User: What chemical problem does a binder face on this bacterial mRNA interferase?

Reply: The site is mostly beta strand, with aromatic and aliphatic side chains set among polar ones. A binder has to cover the greasy parts while finding hydrogen-bond partners for the polar groups it buries. Every structure and binding outcome here is computed, not measured.

User: I have a nanobody to start from, numbered sequentially along the chain, as is the target.

Target: MKRGEVWWVNFDPSIGGEIQKQRPAIIVSNDASNQYLNRLQVIPLTSRVDRVYPSEAVIRINRRQSKAMADQLTTVSKKRLVNRMGKLSGSDLAKVEHAIMIQLGLMEIPQ

Starting nanobody: EVQLVESGGGLVQAGGSLRLSCVASGISLEGGATAWYRQPPGNERDWVATIWEDLIFDADSVKGRFTVSRDNAKNTLYLQMNSLEPEDTATYYCWDGRHQIWGQGTLVTVSS

Folding the sequences together gives this model.
């Protein structure tokens, strides 16, 4: 389980406005944390790319677009990670990192 | 009853092609991730390819040679394997992520 990997994650059960169901998510926590903790931080994906907010990143997986939703950044137990599905390119991971910084207020929104 | 049944394995020469099928019963494959994994003799199970909605993910070792697809009307997952190499020799397993079930596997042997 390393940063930039895409895993099938079980988010159920969830509460309130949290992401629900099972879906792909990107591991975004650092690899030292990923090695030593029983939990890690992920960003879920969606195939819906019709509207993209500043805290979202459009990435490409096998010539198809997907959207990483940094506003859904969450900590999950490693037990929620079911199976590895792939890995982002370095350039797509950089787009996700940019969206994370916007969501967390670590970078100004370009206007 | 809920099960995944793989078929289409066999013996093939290097450079050849095979098409694997995985038919699901008792569940629908639509709406979840479905995938192929393989276990080479004496090794751990490795991920091969996944389809979720319109998104396809594949391992670098099979990229450009293997194509995963799903026919939701037939409730069937496919793996088209081209340009087979002896290192592709393994038991191939179908996996459904939504229900977390595995098929029994189908053996693929690639001879040189």
């Amino acid at each position: 389980m390393k940063r930039g990997e895409v895993w099938w994650v079980n988010f159920d059960p969830s509460i309130g406005g949290e992401i629900q169901k099972q879906r792909p998510a990107i591991i975004v926590s650092n690899d030292a944390s990923n090695q030593y903790l029983n939990r890690l931080q992920v960003i879920p994906l969606t195939s819906r790319v019709d509207r993209v907010y500043p805290s979202e990143a459009v990435i490409r997986i096998n010539r198809r677009q997907s959207k990483a939703m940094a506003d859904q950044l969450t900590t999950v137990s490693k037990k929620r990670l079911v199976n590895r599905m792939g890995k982002l390119s370095g350039s797509d991971l950089a787009k996700v990192e940019h969206a994370i910084m916007i969501q967390l207020g670590l970078m100004e929104i370009p206007q | 009853e809920v099960q995944l049944v793989e078929s289409g394995g066999g013996l093939v020469q290097a450079g050849g092609s095979l098409r694997l099928s995985c038919v699901a019963s008792g569940i629908s494959l639509e709406g979840g991730a479905t995938a192929w994994y393989r276990q080479p003799p004496g090794n751990e199970r490795d991920w091969v390819a996944t389809i979720w909605e319109d998104l396809i993910f594949d391992a670098d070792s099979v990229k450009g040679r293997f194509t995963v697809s799903r026919d939701n009307a037939k409730n069937t997952l496919y793996l088209q394997m081209n340009s087979l190499e002896p290192e592709d020799t393994a038991t191939y397993y179908c996996w459904d992520g939504r229900h977390q079930i595995w098929g029994q596997g189908t053996l693929v042997t690639v001879s040189s």

The first variant changes the nanobody's G to Y at position 97 and Q to E at position 100. Is binding tightened or loosened?

Reply: Tightened greatly, by the prediction, so this becomes the reference. In CDR3, G97 only grazes target W8 and Q22, whereas Y97 packs against target W8 and N83 and hydrogen-bonds to N83. E100 gives up the glutamine's contact with target V82. Tyrosine, with both a ring and a hydroxyl, is the likelier source of the gain, though the substitutions come together.

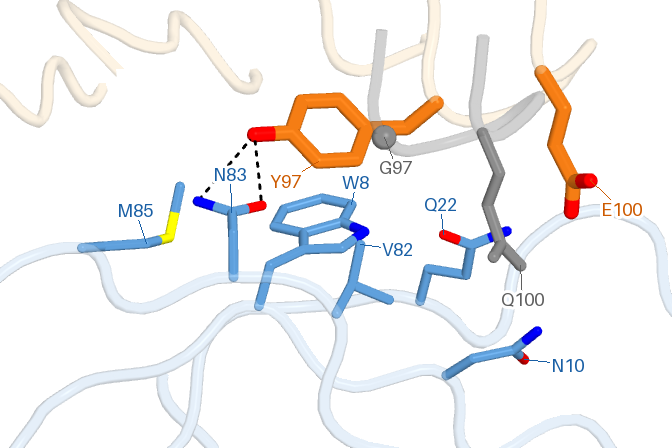
G to Y at 97 and Q to E at 100 near target W8, V82 and N83, with old side chains gray, new ones orange and target residues blue. Dashes in these pictures mark polar contacts in a single prediction; the text counts only contacts that most of the models share.

User: Are T to V at position 50 and F to I at position 57 harmful or helpful?

Reply: Very harmful in the model, so the reference stays. In CDR2, V50 touches target M85 just as threonine does. I57 keeps target I61 and M85 but trades P24 for V6 and G86. A flat ring may fit this hydrophobic patch better, or the threonine hydroxyl may matter.

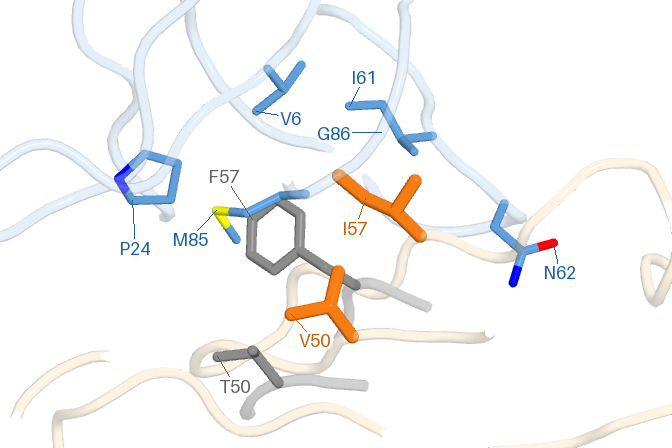
F to I at 57 and T to V at 50, with target P24, I61 and M85.

User: Is Y to G at position 97, with R to L at position 98, bad news for binding?

Reply: Yes, predicted binding suffers badly. Y97's grip on target W8 and N83 goes, as does R98's hydrogen bond to target Q20. Neither replacement makes a lasting contact.

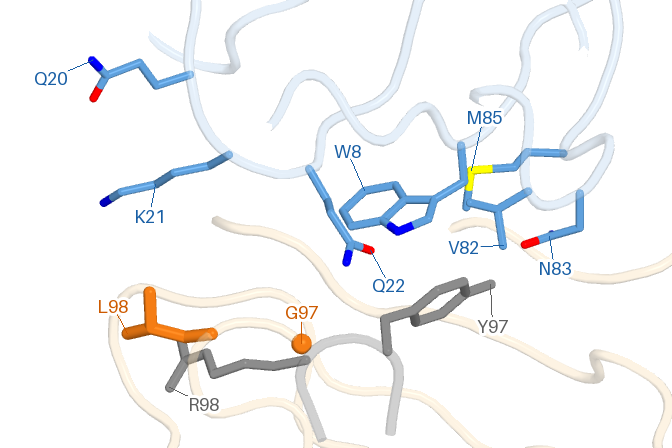
Y to G at 97 and R to L at 98, with target W8, Q20 and N83.

User: Do L to F at position 29 and Y to G at position 97 tighten or loosen binding?

Reply: They loosen it sharply, by the look of the model. Position 29, in CDR1, has no steady contact either way, which points to the missing tyrosine. Binder W95 picks up target W8 and V82, apparently without compensating.

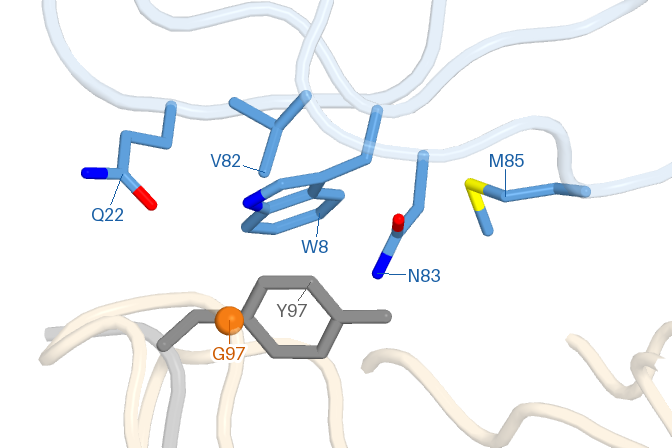
Y to G at 97, with target W8, V82 and N83.

User: Would E to G at position 53 and D to P at position 58 harm or help?

Reply: The forecast is serious harm, with no trustworthy pose. In the reference, these CDR2 carboxylates hydrogen-bond to target S47 and N62, respectively. Neither glycine nor proline has a side chain that can do so.

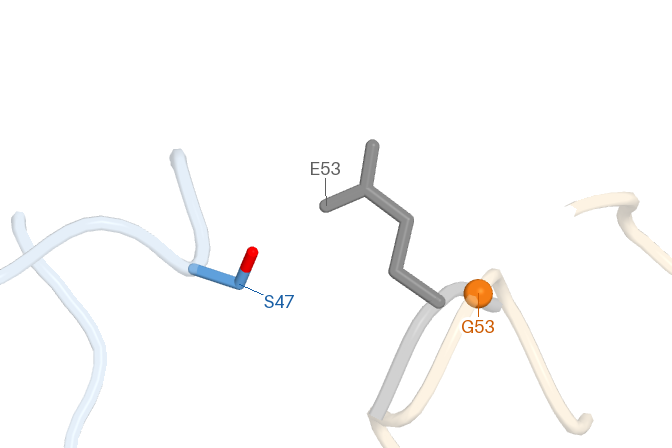
E to G at 53 beside target S47, overlaid on the earlier pose.

User: Is G to L at position 31, with I to Y at position 56, bad news?

Reply: No, good news: predicted binding rises, and this is the new reference. I56 merely brushes target I61 and N62, while Y56 packs on N62 and makes backbone-involving hydrogen bonds with it. Position 31 loses a faint touch on target Q20 and gains nothing steady, so the tyrosine probably contributes more.

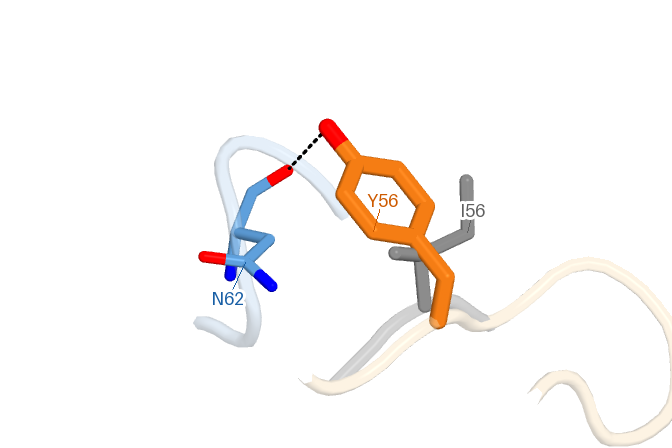
I to Y at 56, with target N62.

User: With W to E at position 52 and F to L at position 57, is binding tighter or looser?

Reply: Much looser in the prediction, which cannot place the binder reliably. The reference's W52 lies across target W8, R23, P24 and T46, and F57 covers P24, I61 and M85. A charged glutamate and a smaller leucine presumably cannot replace that broad nonpolar surface.

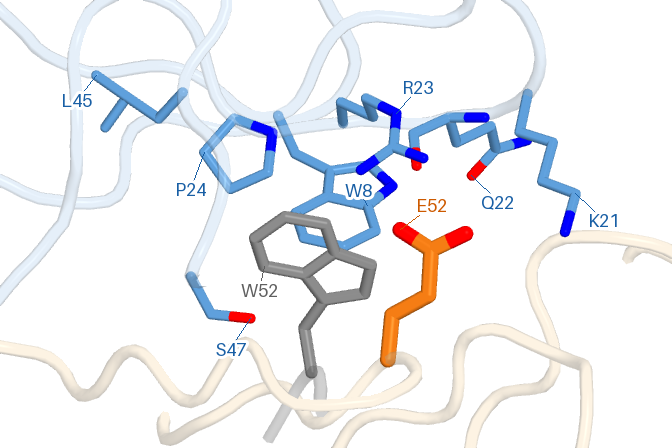
W to E at 52, with target W8, R23 and P24.

User: Are Y to W at position 56 and F to S at position 57 harmful or helpful?

Reply: Predicted to be very harmful, and the pose is uncertain. Serine is small and polar, a poor match for target I61 and M85. Tryptophan may also disturb the contacts with target N62, but the effects cannot be separated.

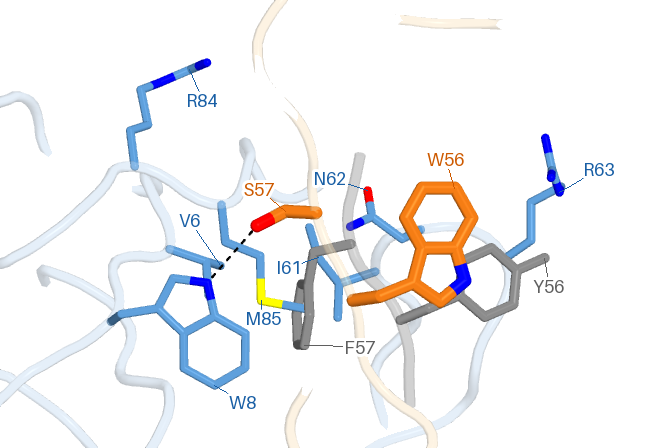
F to S at 57 and Y to W at 56, with target I61, N62 and M85.

User: Is there bad news in D to S at position 54 with Y to G at position 97?

Reply: Yes, computed binding falls steeply. S54 keeps the hydrogen bond to target R64, which comes from the binder's backbone. The visible loss is at 97, where the reference tyrosine engages target W8, V82, N83 and, through its backbone, Q22.

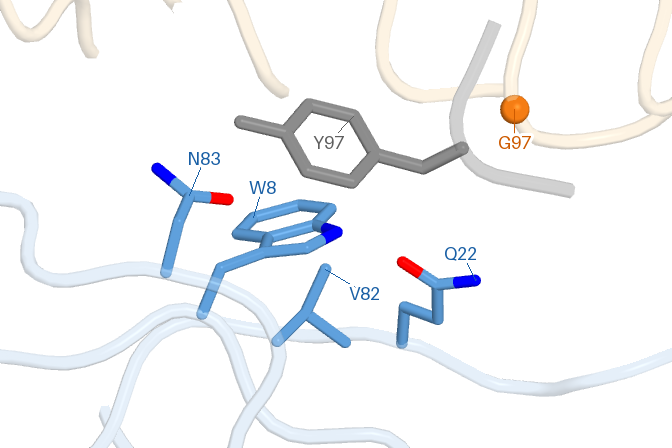
Y to G at 97, with target W8, Q22, V82 and N83.

User: Do E to T at position 53 and D to H at position 58 tighten or loosen the complex?

Reply: The model has it far looser, without a dependable pose. Both newcomers can hydrogen-bond, but they may lack the reach or charge that suits E53 to target S47 and D58 to target N62.

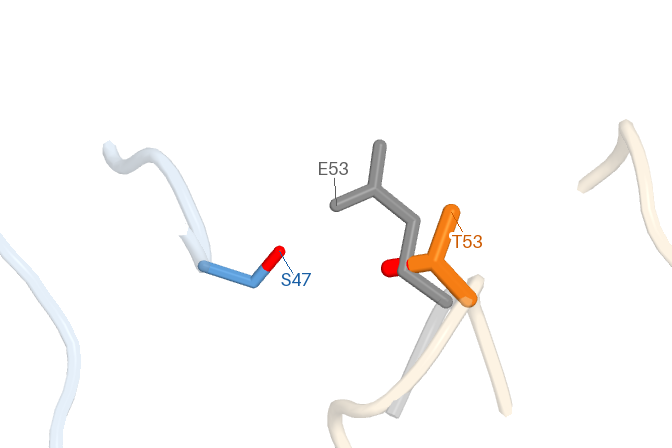
E to T at 53 beside target S47, overlaid on the earlier pose.

User: Do A to R at position 33 and Y to E at position 97 harm or help?

Reply: They are expected to do great harm, and no clear binding mode emerges. A33 and Y97 both rest on target W8 in the reference. Arginine may crowd that ring, while glutamate offers it no aromatic face.

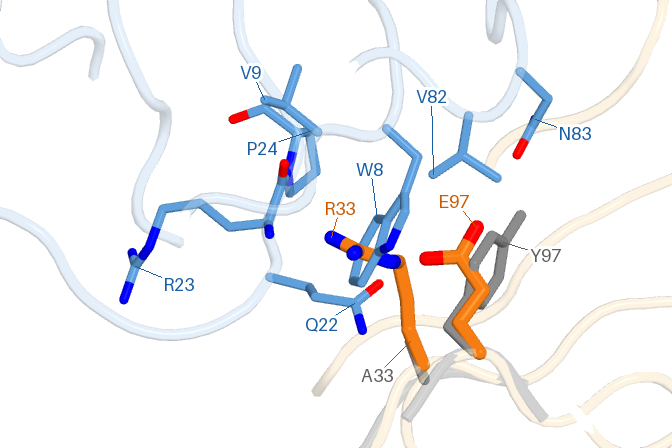
Y to E at 97 and A to R at 33 around target W8 and N83, overlaid on the earlier pose.

User: Are Y to W at position 97 and R to Y at position 98 bad news?

Reply: Yes, modelled binding drops heavily and the placement is doubtful. R98 only skims target Q22 in the reference, so suspicion falls on 97. Tryptophan is bulkier and lacks the hydroxyl, so it may fit poorly between target W8 and N83.

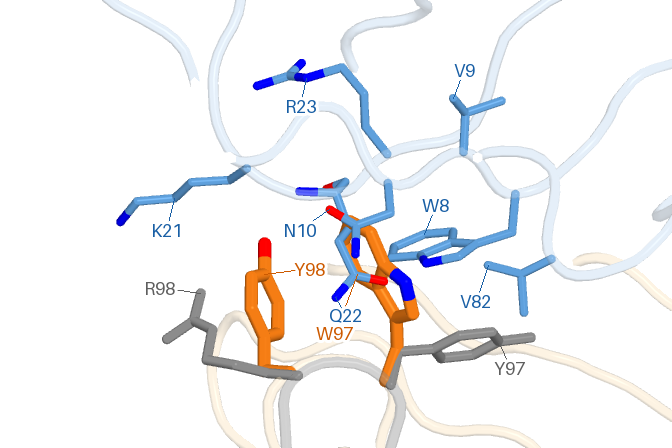
Y to W at 97 and R to Y at 98 near target W8 and Q22, overlaid on the earlier pose.

User: With D to Y at position 54 and L to T at position 55, tightened or loosened?

Reply: Loosened a great deal, as predicted. Y54 retains the backbone bond to target R64. L55 packs against target S47 and R64, but the shorter T55 makes only glancing contacts, which may explain the drop. Binder Y97 also loses its bond to target Q22.

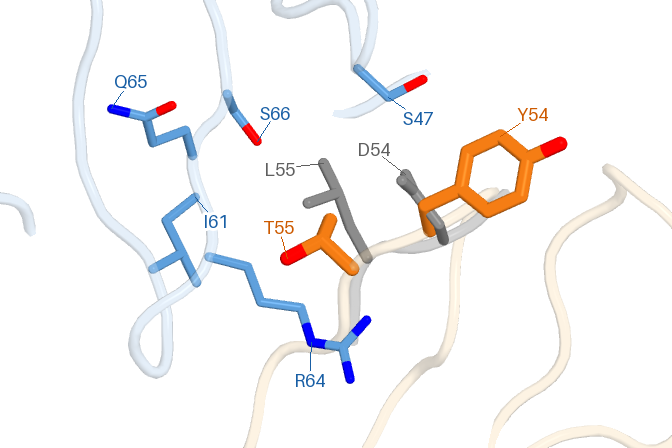
L to T at 55 and D to Y at 54, with target S47, R64 and S66.

User: Are L to D at position 31 and A to G at position 33 harmful or helpful?

Reply: Helpful in the model, and both are carried into the reference. Neither residue at 31 makes steady contact. G33 has less contact with target W8 than alanine does, yet binder T50 now reaches W8 and binder W52 reaches target L45. Removing the methyl may let CDR2 settle closer.

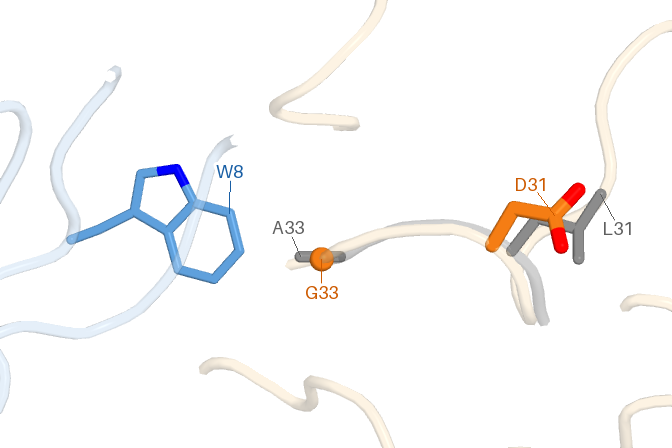
A to G at 33 and L to D at 31, with target W8.

User: Is F to L at position 57, with E to Q at position 100, bad news?

Reply: Yes, expected binding is much weaker. Q100 regains target V82, but L57 holds only target I61 and M85, losing P24. Binder W47, T50 and L55 each shed a contact too. Again the ring seems hard to replace.

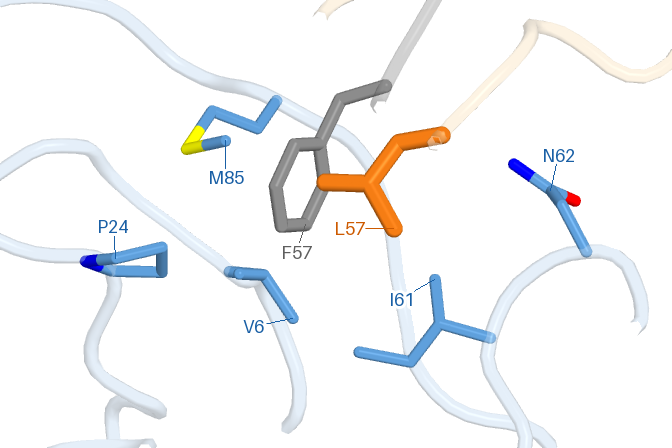
F to L at 57, with target P24, I61 and M85.

User: Do Y to I at position 56 and Y to G at position 97 tighten or loosen binding?

Reply: They loosen it markedly in the prediction. I56 still touches target N62 but loses the backbone hydrogen bond and the packing on target R64. G97 scarcely meets target W8 and Q22, and lets go of V82 and N83.

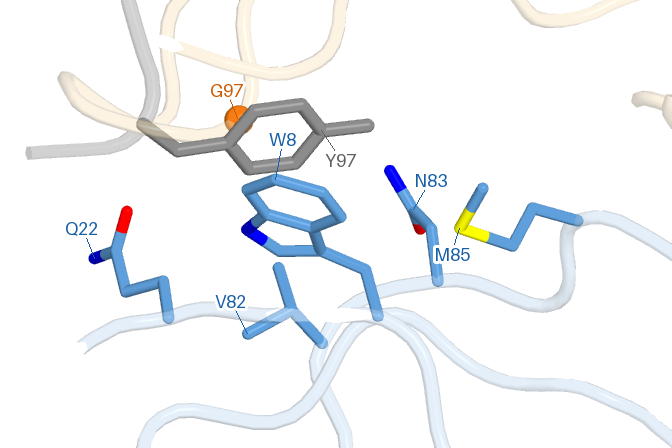
Y to G at 97, with target W8, V82 and N83.

User: Which design is best overall?

Reply: The one carrying D31, G33, Y56, Y97 and E100. It has a confidently modelled interface and far better predicted binding than the start.

Final nanobody: EVQLVESGGGLVQAGGSLRLSCVASGISLEDGGTAWYRQPPGNERDWVATIWEDLYFDADSVKGRFTVSRDNAKNTLYLQMNSLEPEDTATYYCWDYRHEIWGQGTLVTVSS

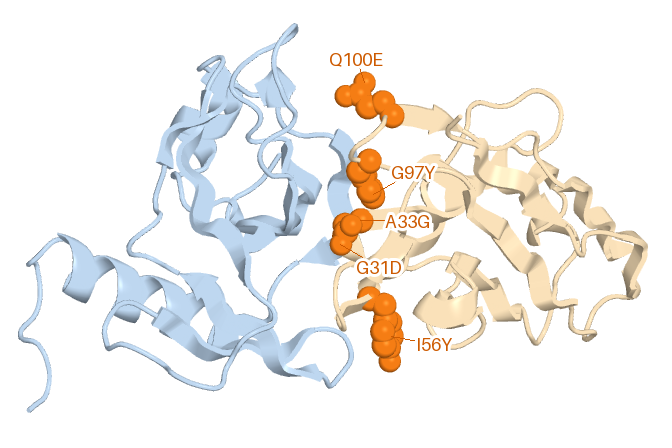
The whole final complex, target pale blue and binder pale orange, with side chains that differ from the start as orange spheres.

User: So what does this target want from a binder?

Reply: The predictions favor aromatic side chains over its hydrophobic patches: Y97 on target W8 and V82, hydrogen-bonded to N83; W52 across target W8, R23, P24, L45 and T46; and F57 on target P24, I61 and M85. Framework Y37 adds a hydrogen bond to target N83, and framework W47 packs on target N83 and M85.

Along the polar edge, they favor E53 and L55 against target S47, and Y56 and D58 against target N62. Position 54 bonds to target R64 through its backbone, and a small residue at 33 seems to suit target W8.

They disfavor losing the ring at 52 or 57, replacing Y97 even with tryptophan, shortening L55, removing the carboxylates at 53 and 58, and putting arginine at 33. Because every variant pairs two substitutions, each preference is an inference, best supported for Y97 and F57.